# A nanobody against TEN1, side chain by side chain

## The interface at the start

We begin with a nanobody of 126 residues, modelled against the strands and neighbouring loops of its target. That target is CST complex subunit TEN1, isoform X2, from the bird group Neognathae, and our sequence may cover just one domain of it.

Here is the target: MAQRRWCEMLPNAGVYYFPWEINSSVPEGEALRTFGRLCCYDLARSEAVLTAQHHTTQYRVCVDTKFVEPFQAQLGSLYMVLGEVEHREETSCSYSQVRVL

And here is the starting nanobody: QVQLVESGGGLVQPGGSLRLSCAASGSIFKYNLRGWYRQAPGKQRELVAHIFSDGSTRYADSVKGRFTISRDNAKNTVYLQMNSLKPEDTAVYYCNEFAFELPGGILPVPPGGESWGQGTQVTVSS

A model of the two together, with the target as the first chain:
């Protein structure tokens, strides 16, 4: 519901980023599009992980699916994501994720 | 189903230019990510450039500043302008499309939404 309204209000929303470009230098709350292959999904935490290859390195993008649940994850499938960047600090580390809108 | 046909490949001297074309036909999706990939002998296929249906572009570092991806939505065609070509650009160039039914959220590529052309050879030699 909220996802559809957001897209209707911002039809060209989000700069396209390669997954490996999403890091702490991207402003908090910036709308972006990215792309990757779904490697895992934790329903209880509403967390998905997309992967992408850059040169010889596989990069991971953490995706918060909270606002689009229920989410029918198809592991191994290629996904396009439109969301907002969130920078998080948990326990012993910090990381960036994309909150799906 | 979308069918993709590449053209414009060939033999060129270092420092030269080529323009590749990728015409799409069949069931055209409004929201799509079109791109060019290349595969050199003995190497894995690598991304060269992407262009989304709204015109947004991204480039591999190795071609940034030398290559330009563009699209003509009226002709359903994507172009790759390759300037200042180097021998290391020698490869088979493939265009592709990842199609989406909606503009946002988190959506998988639907069945039949991943399409690849058969490739066009680009050879840069002195």
């Amino acid at each position: 519901m909220a996802q559809r309204r957001w897209c209707e209000m911002l039809p060209n929303a989000g700069v396209y980023y390669f997954p490996w470009e999403i890091n702490s230098s991207v402003p908090e709350g910036e709308a972006l599009r990215t792309f990757g292959r779904l490697c895992c999904y934790d329903l209880a935490r509403s967390e998905a992980v997309l992967t992408a290859q850059h040169h010889t390195t596989q990069y991971r993008v953490c995706v918060d699916t909270k606002f689009v649940e229920p989410f029918q994850a198809q592991l191994g499938s290629l996904y396009m994501v439109l969301g907002e960047v969130e920078h998080r600090e948990e326990t012993s580390c910090s990381y960036s994720q994309v909150r799906v809108l | 189903q979308v069918q993709l046909v590449e053209s414009g490949g060939g033999l060129v001297q270092p420092g030269g230019s080529l323009r590749l074309s990728c015409a799409a036909s069949g069931s055209i999706f409004k929201y799509n990510l079109r791109g060019w990939y290349r595969q050199a002998p003995g190497k894995q296929r690598e991304l060269v450039a992407h262009i989304f249906s709204d015109g947004s572009t991204r480039y591999a570092d190795s071609v940034k500043g030398r290559f330009t991806i563009s699209r003509d939505n009226a002709k359903n065609t994507v172009y790759l302008q390759m300037n200042s070509l180097k021998p290391e650009d020698t490869a088979v160039y493939y265009c592709n499309e990842f199609a989406f039914e909606l503009p946002g959220g988190i959506l998988p590529v639907p069945p039949g939404g991943e399409s690849w052309g058969q490739g066009t050879q680009v050879t840069v030699s002195s």

Numbering runs sequentially along each chain, with no antibody scheme. Every structure and every change in binding comes from computation, not measurement.

How does the nanobody sit? Its CDR3 runs alongside a target strand, with G105, L107 and V109 making backbone hydrogen bonds to the target's L82, M80 and L78, respectively. Between them, binder I106 rests against target F71, Y79, V81 and V100, and binder P108 against target Q74 and Y79. The binder's L33, F98 and F100 cover a hydrophobic patch around target F35 and M80. CDR2 adds polar contacts: H50 and R58 hydrogen-bond to target Y16, while D54 and R58 form salt bridges with target R33 and E21.

Each round makes a replacement in the best design so far, which we'll call the baseline.

## CDR2 and the surface around target Y16 and R33

Round 1 is D54W, and its predicted outcome for engagement of the target is a loss. Aspartate 54 pairs with the positive charge of target R33. Tryptophan removes that pairing and adds bulk, either of which may be the cost. The variant cannot be placed reliably on the target, so we have no new contacts to read. We keep the starting design.

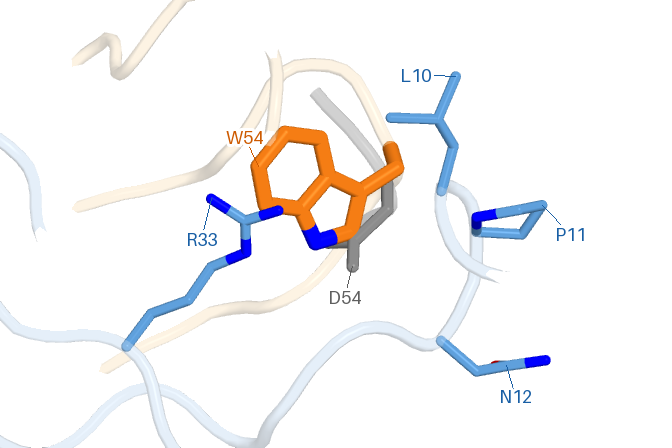
The binder's D54W, with the old side chain in gray, the new one in orange, and target L10, P11, N12 and R33 in blue. These views use one predicted model apiece and draw its polar contacts as dashes; a bond that most other predictions lack is treated as absent in the text.

For round 2, let's talk about R58W. It is predicted to hurt binding. This arginine hydrogen-bonds to the backbone of target Y16, lies against target Y16 and F18, and pairs with target E21. The tryptophan variant has no dependable placement. Presumably a rigid, neutral ring cannot match arginine's combination of reach and charge, and R58 stays.

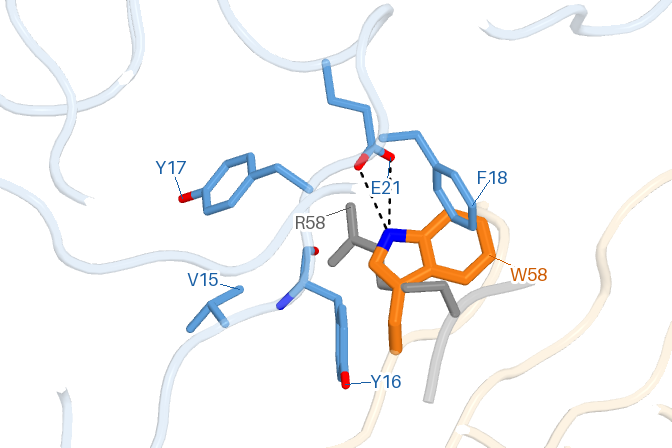
The binder's R58W, shown with target Y16, Y17, F18 and E21.

In round 3, the F52W variant's modelled grip on the target is tighter than before. Phenylalanine 52 sits against target R33 and M80. Tryptophan keeps those neighbours and also reaches target Y16, so the larger ring probably fills this space more completely. F52W goes into the baseline.

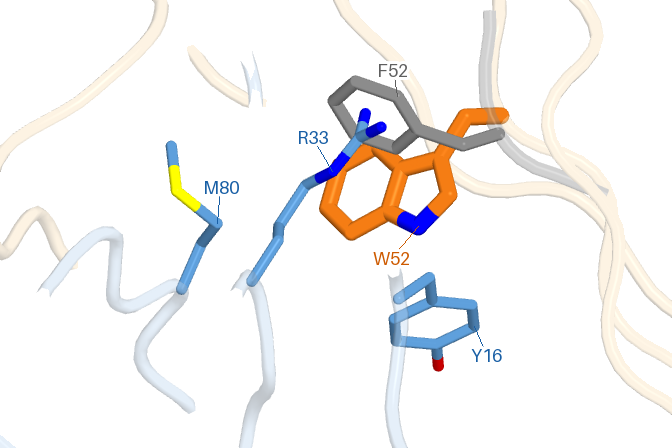
The binder's F52W, shown with target Y16, R33 and M80.

Round 4 tries D54W with W52 in place. Of the two, baseline and variant, the better predicted binder is the variant. The salt bridge to target R33 goes, but tryptophan lies against target P11, N12 and R33 and hydrogen-bonds to the P11 backbone.

There are shifts elsewhere, too. Relative to the baseline, binder F98 and F100 gain contact with target F35, and binder P103 with target P11. Binder L33 leaves target Y16, binder S56 loses a hydrogen bond to target R33, and binder E114 loses a salt bridge with target R37.

Notice that this same replacement lost in round 1, and only position 52 differs. Perhaps W52 helps seat the second ring. We carry both tryptophans forward.

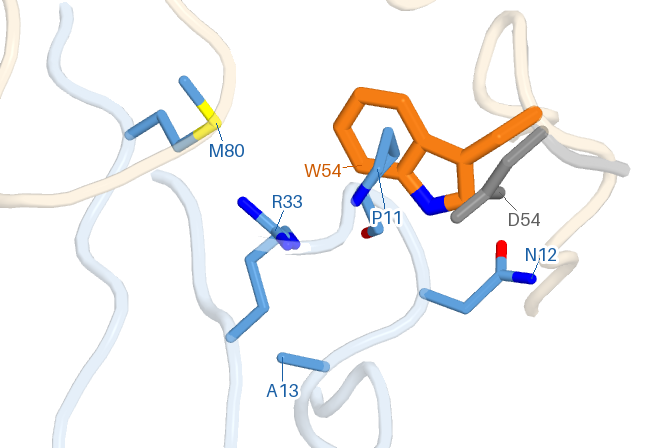
The binder's D54W, shown with target P11, N12, R33 and M80.

Introduced in round 5, W54E gives a predicted affinity that is roughly conserved. Glutamate gives up the ring's contacts and forms a salt bridge with target R33, while binder P103 loses touch with target P11. It seems that a charge pair, on a side chain longer than aspartate, can make up for the lost packing. With no clear gain, W54 remains.

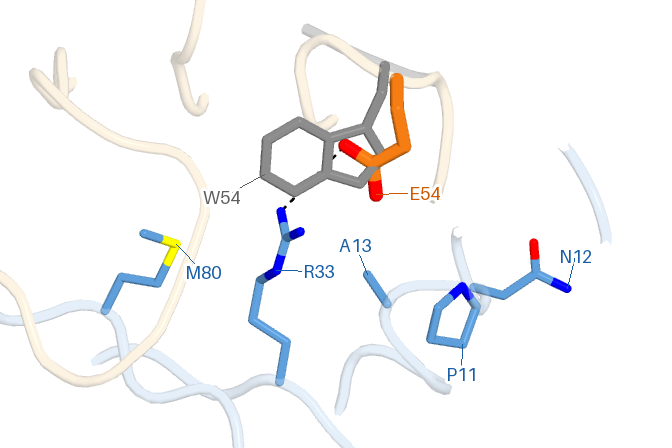
The binder's W54E, shown with target P11, N12, R33 and M80.

## CDR3, CDR1 and the target's strands

Round 6 brings V109I, and the computed verdict is a greatly impaired binder. Valine 109 lies at one end of the CDR3 strand pairing, hydrogen-bonded to the backbone of target L78 and nestled against that residue. Isoleucine adds just one carbon, yet no trustworthy arrangement of the complex emerges. The fit may be too close for anything larger. We keep valine.

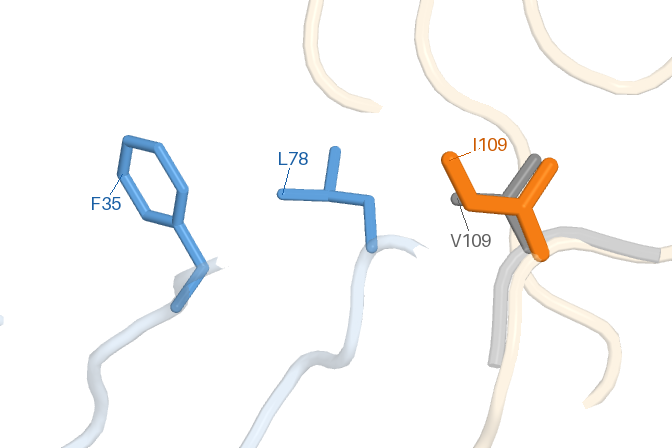
The binder's V109I, shown with target F35 and L78.

In round 7, the predicted outcome of L102P is a large loss of binding. Leucine 102, in CDR3, only grazes target M80, and the variant cannot be positioned with confidence, so contacts explain little. Proline restricts the backbone and removes its amide hydrogen, which may distort the loop on its way to the target strand. Leucine stays.

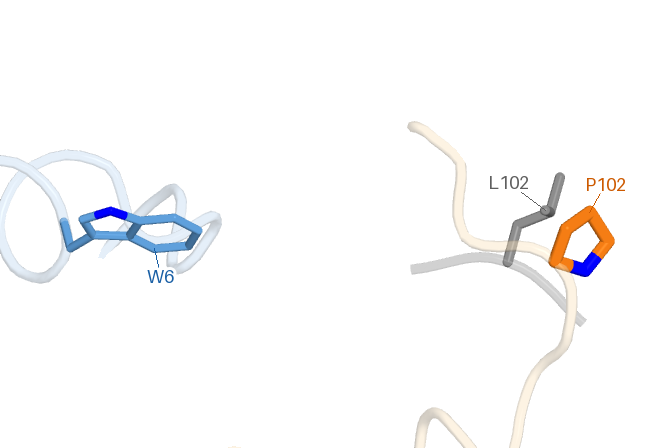
The binder's L102P, shown with target W6.

For round 8, let's consider G104D. It is expected to hurt binding badly. Glycine 104 comes just before the paired stretch of CDR3 and brushes target R33, M80 and L82. You might expect an aspartate to welcome that arginine, but the variant finds no convincing way to sit. The loop may need glycine's backbone freedom, or simply lack room for a side chain. We retain glycine.

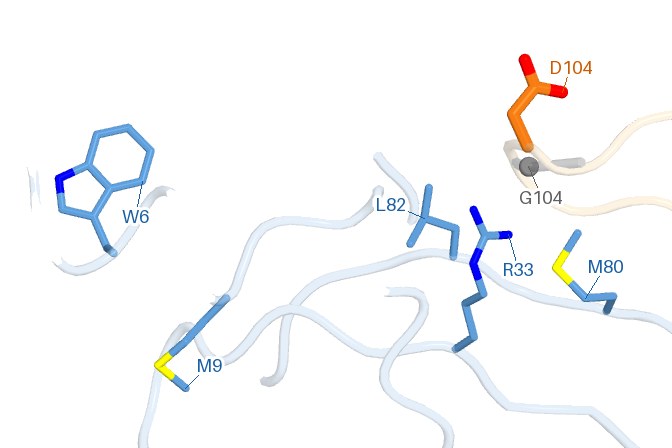
The binder's G104D, shown with target W6, M9, R33, M80 and L82.

In round 9, the P103V variant's predicted grip is far looser than before. Proline 103, also in CDR3, rests on target P11, and its backbone hydrogen-bonds to target R33. With valine, the binding geometry is uncertain. A reasonable inference is that the proline ring holds this bend in a useful shape. The baseline is unchanged.

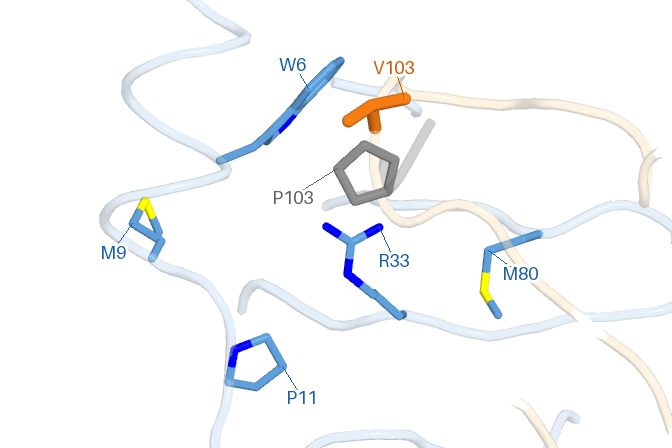
The binder's P103V, shown with target W6, M9, P11, R33 and M80.

Round 10 takes us to CDR1, with L33Q. Between baseline and variant, the better predicted binder is the baseline, by a wide margin. Leucine 33 meets the ring of target F35, whereas the glutamine variant yields no reliable complex. Burying a polar amide against that hydrophobic surface is probably costly, and leucine remains.

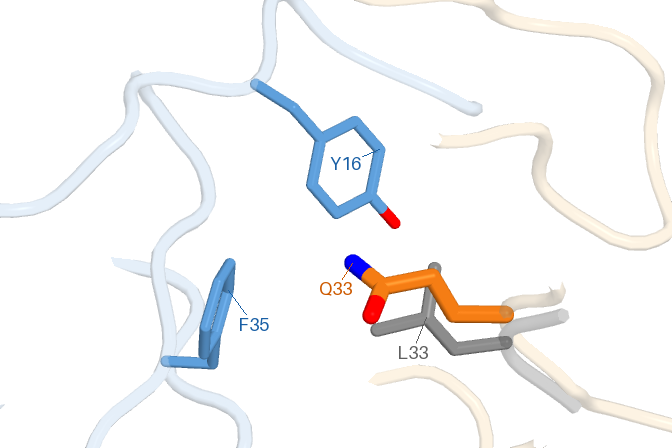
The binder's L33Q, shown with target Y16 and F35.

Introduced into CDR3 in round 11, L107Q gives a computed affinity that is improved. Leucine 107 engages target M80 through a hydrogen bond between backbones. Glutamine preserves that bond and also settles against the methionine. The added packing may be the benefit, since no new polar contact appears. Q107 joins the baseline.

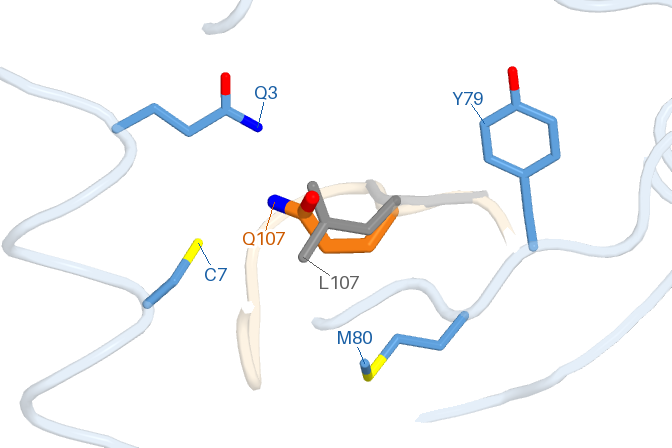
The binder's L107Q, shown with target Q3, C7, Y79 and M80.

Round 12 tries P103V with Q107 in place. The predicted verdict is a severely impaired binder. Proline's contact with target P11 and its backbone hydrogen bond to target R33 disappear, and valine makes no consistent contact of its own.

The effects spread. Binder H50 loses its hydrogen bond to target Y16 and its packing against target Y16 and F18, meeting target F35 instead. Binder Q44 gains a hydrogen bond to target Q53, and binder E114 a salt bridge with target R37. This suggests that the nanobody shifts without its proline, and that the new contacts fail to compensate. We keep P103.

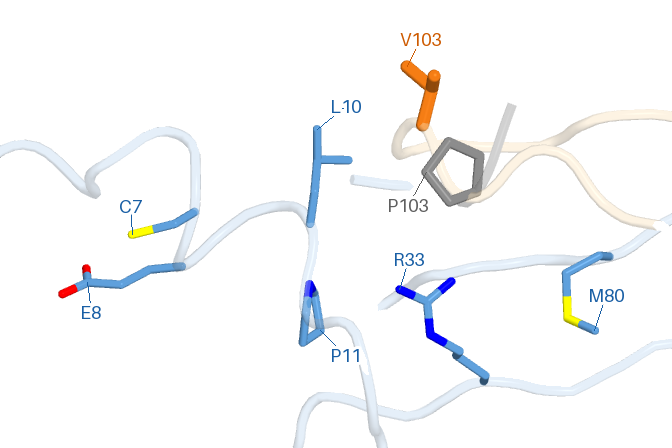
The binder's P103V, shown with target C7, E8, P11, R33 and M80.

In round 13, the modelled outcome of Q107I for binding is essentially no change. Isoleucine, like glutamine, keeps the backbone bond to target M80 and lies against that residue. A polar and a nonpolar side chain doing about equally well suggests that fit matters more here than polarity. Q107 stays.

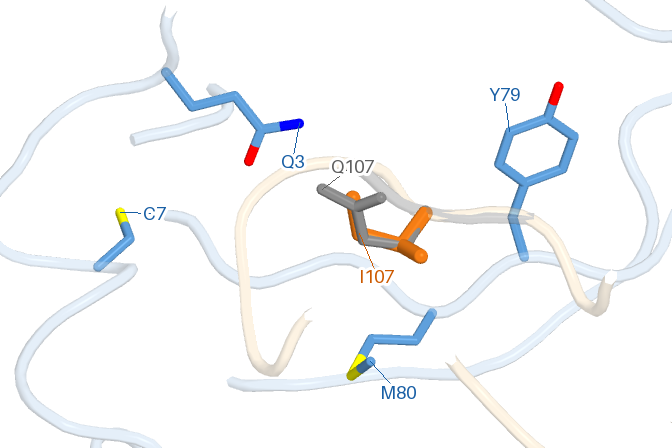
The binder's Q107I, shown with target Q3, C7, Y79 and M80.

## CDR2 and the target loop at P11

For round 14, let's look at W54M. It is predicted to weaken binding. Methionine still touches target P11 and N12, but lacks tryptophan's contact with target R33 and its hydrogen bond to the P11 backbone. Binder W52 now bonds to that backbone and leaves target Y16. That tyrosine in turn gains contact with binder L33 and a backbone hydrogen bond from binder S56.

Losing target R33 may be what matters, since tryptophan and glutamate both engage it. But aspartate does too, so that cannot be the whole explanation. We retain W54.

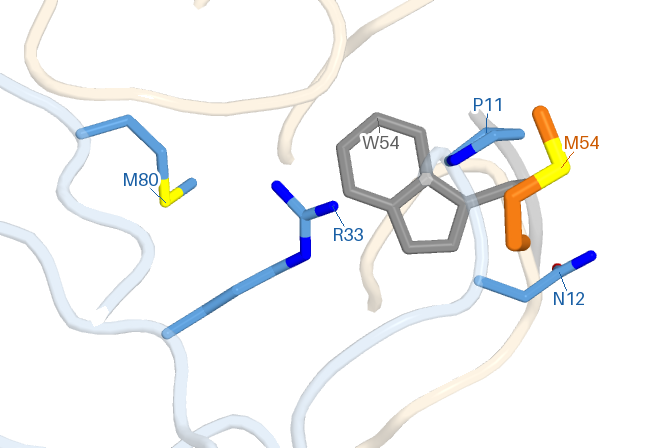
The binder's W54M, shown with target P11, N12, R33 and M80.

## The rim of the interface

In round 15, the T57I variant's computed grip is about as tight as before. Threonine 57, in CDR2, only skims target Y16, and isoleucine does the same. The extra hydrophobic surface apparently has little to bury itself against. Threonine stays.

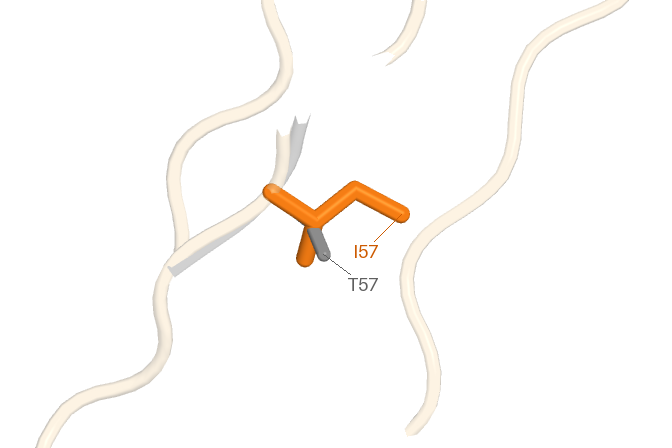
The binder's T57I, with no target residue near enough to be drawn.

Round 16 is L102F. Of baseline and variant, neither is clearly the better predicted binder. Leucine makes glancing contact with target R4 and M80, and phenylalanine only with M80. Set beside round 7, this suggests that position 102 tolerates a larger side chain but is sensitive to backbone constraint. We keep leucine.

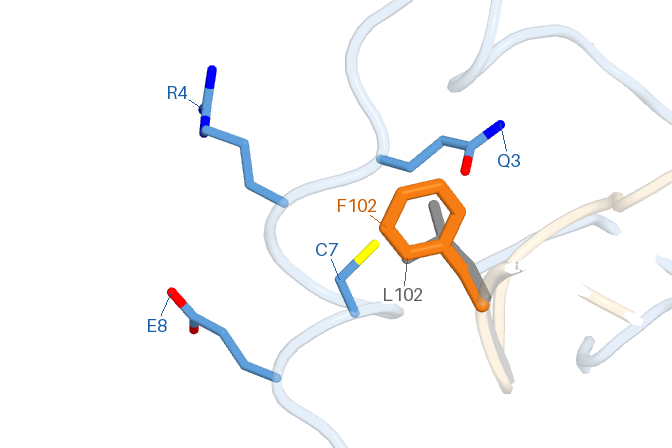
The binder's L102F, shown with target Q3, R4, C7 and E8.

## The whole interface

The best design overall carries F52W, D54W and L107Q. It is predicted to bind far better than the starting nanobody, and its interface is modelled with confidence.

Here is its sequence: QVQLVESGGGLVQPGGSLRLSCAASGSIFKYNLRGWYRQAPGKQRELVAHIWSWGSTRYADSVKGRFTISRDNAKNTVYLQMNSLKPEDTAVYYCNEFAFELPGGIQPVPPGGESWGQGTQVTVSS

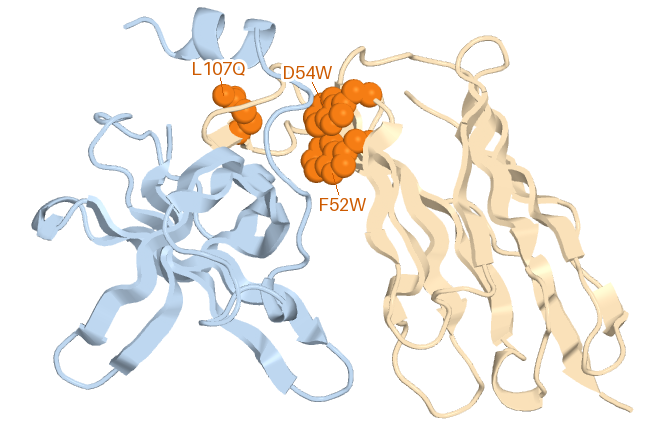
The whole final complex, with the target in pale blue, the binder in pale orange, and side chains that differ from the start as orange spheres.

So what does this target want from a binder? The predictions favor a CDR3 backbone paired with target L78, M80 and L82, with binder I106 and P108 providing hydrophobic contact, although those two positions go untested. They favor glutamine or isoleucine at binder position 107, against target M80, and valine over isoleucine at 109. Leading into that stretch, they favor keeping P103 and G104, with leucine or phenylalanine at 102.

Over target F35, they favor a nonpolar leucine at binder position 33, accompanied by the rings of F98 and F100. In CDR2, they favor tryptophan at 52, spanning target Y16, R33 and M80, and arginine at 58, reaching target Y16 and E21. With W52 present, position 54 does best with tryptophan against the target's P11 loop or glutamate paired with target R33, and less well with methionine.

The changes they disfavor are a polar amide at binder position 33, the loss of R58 to a bulky ring, tryptophan at 54 without its partner at 52, and replacements likely to crowd or reshape CDR3, even where the original residue hardly meets the target.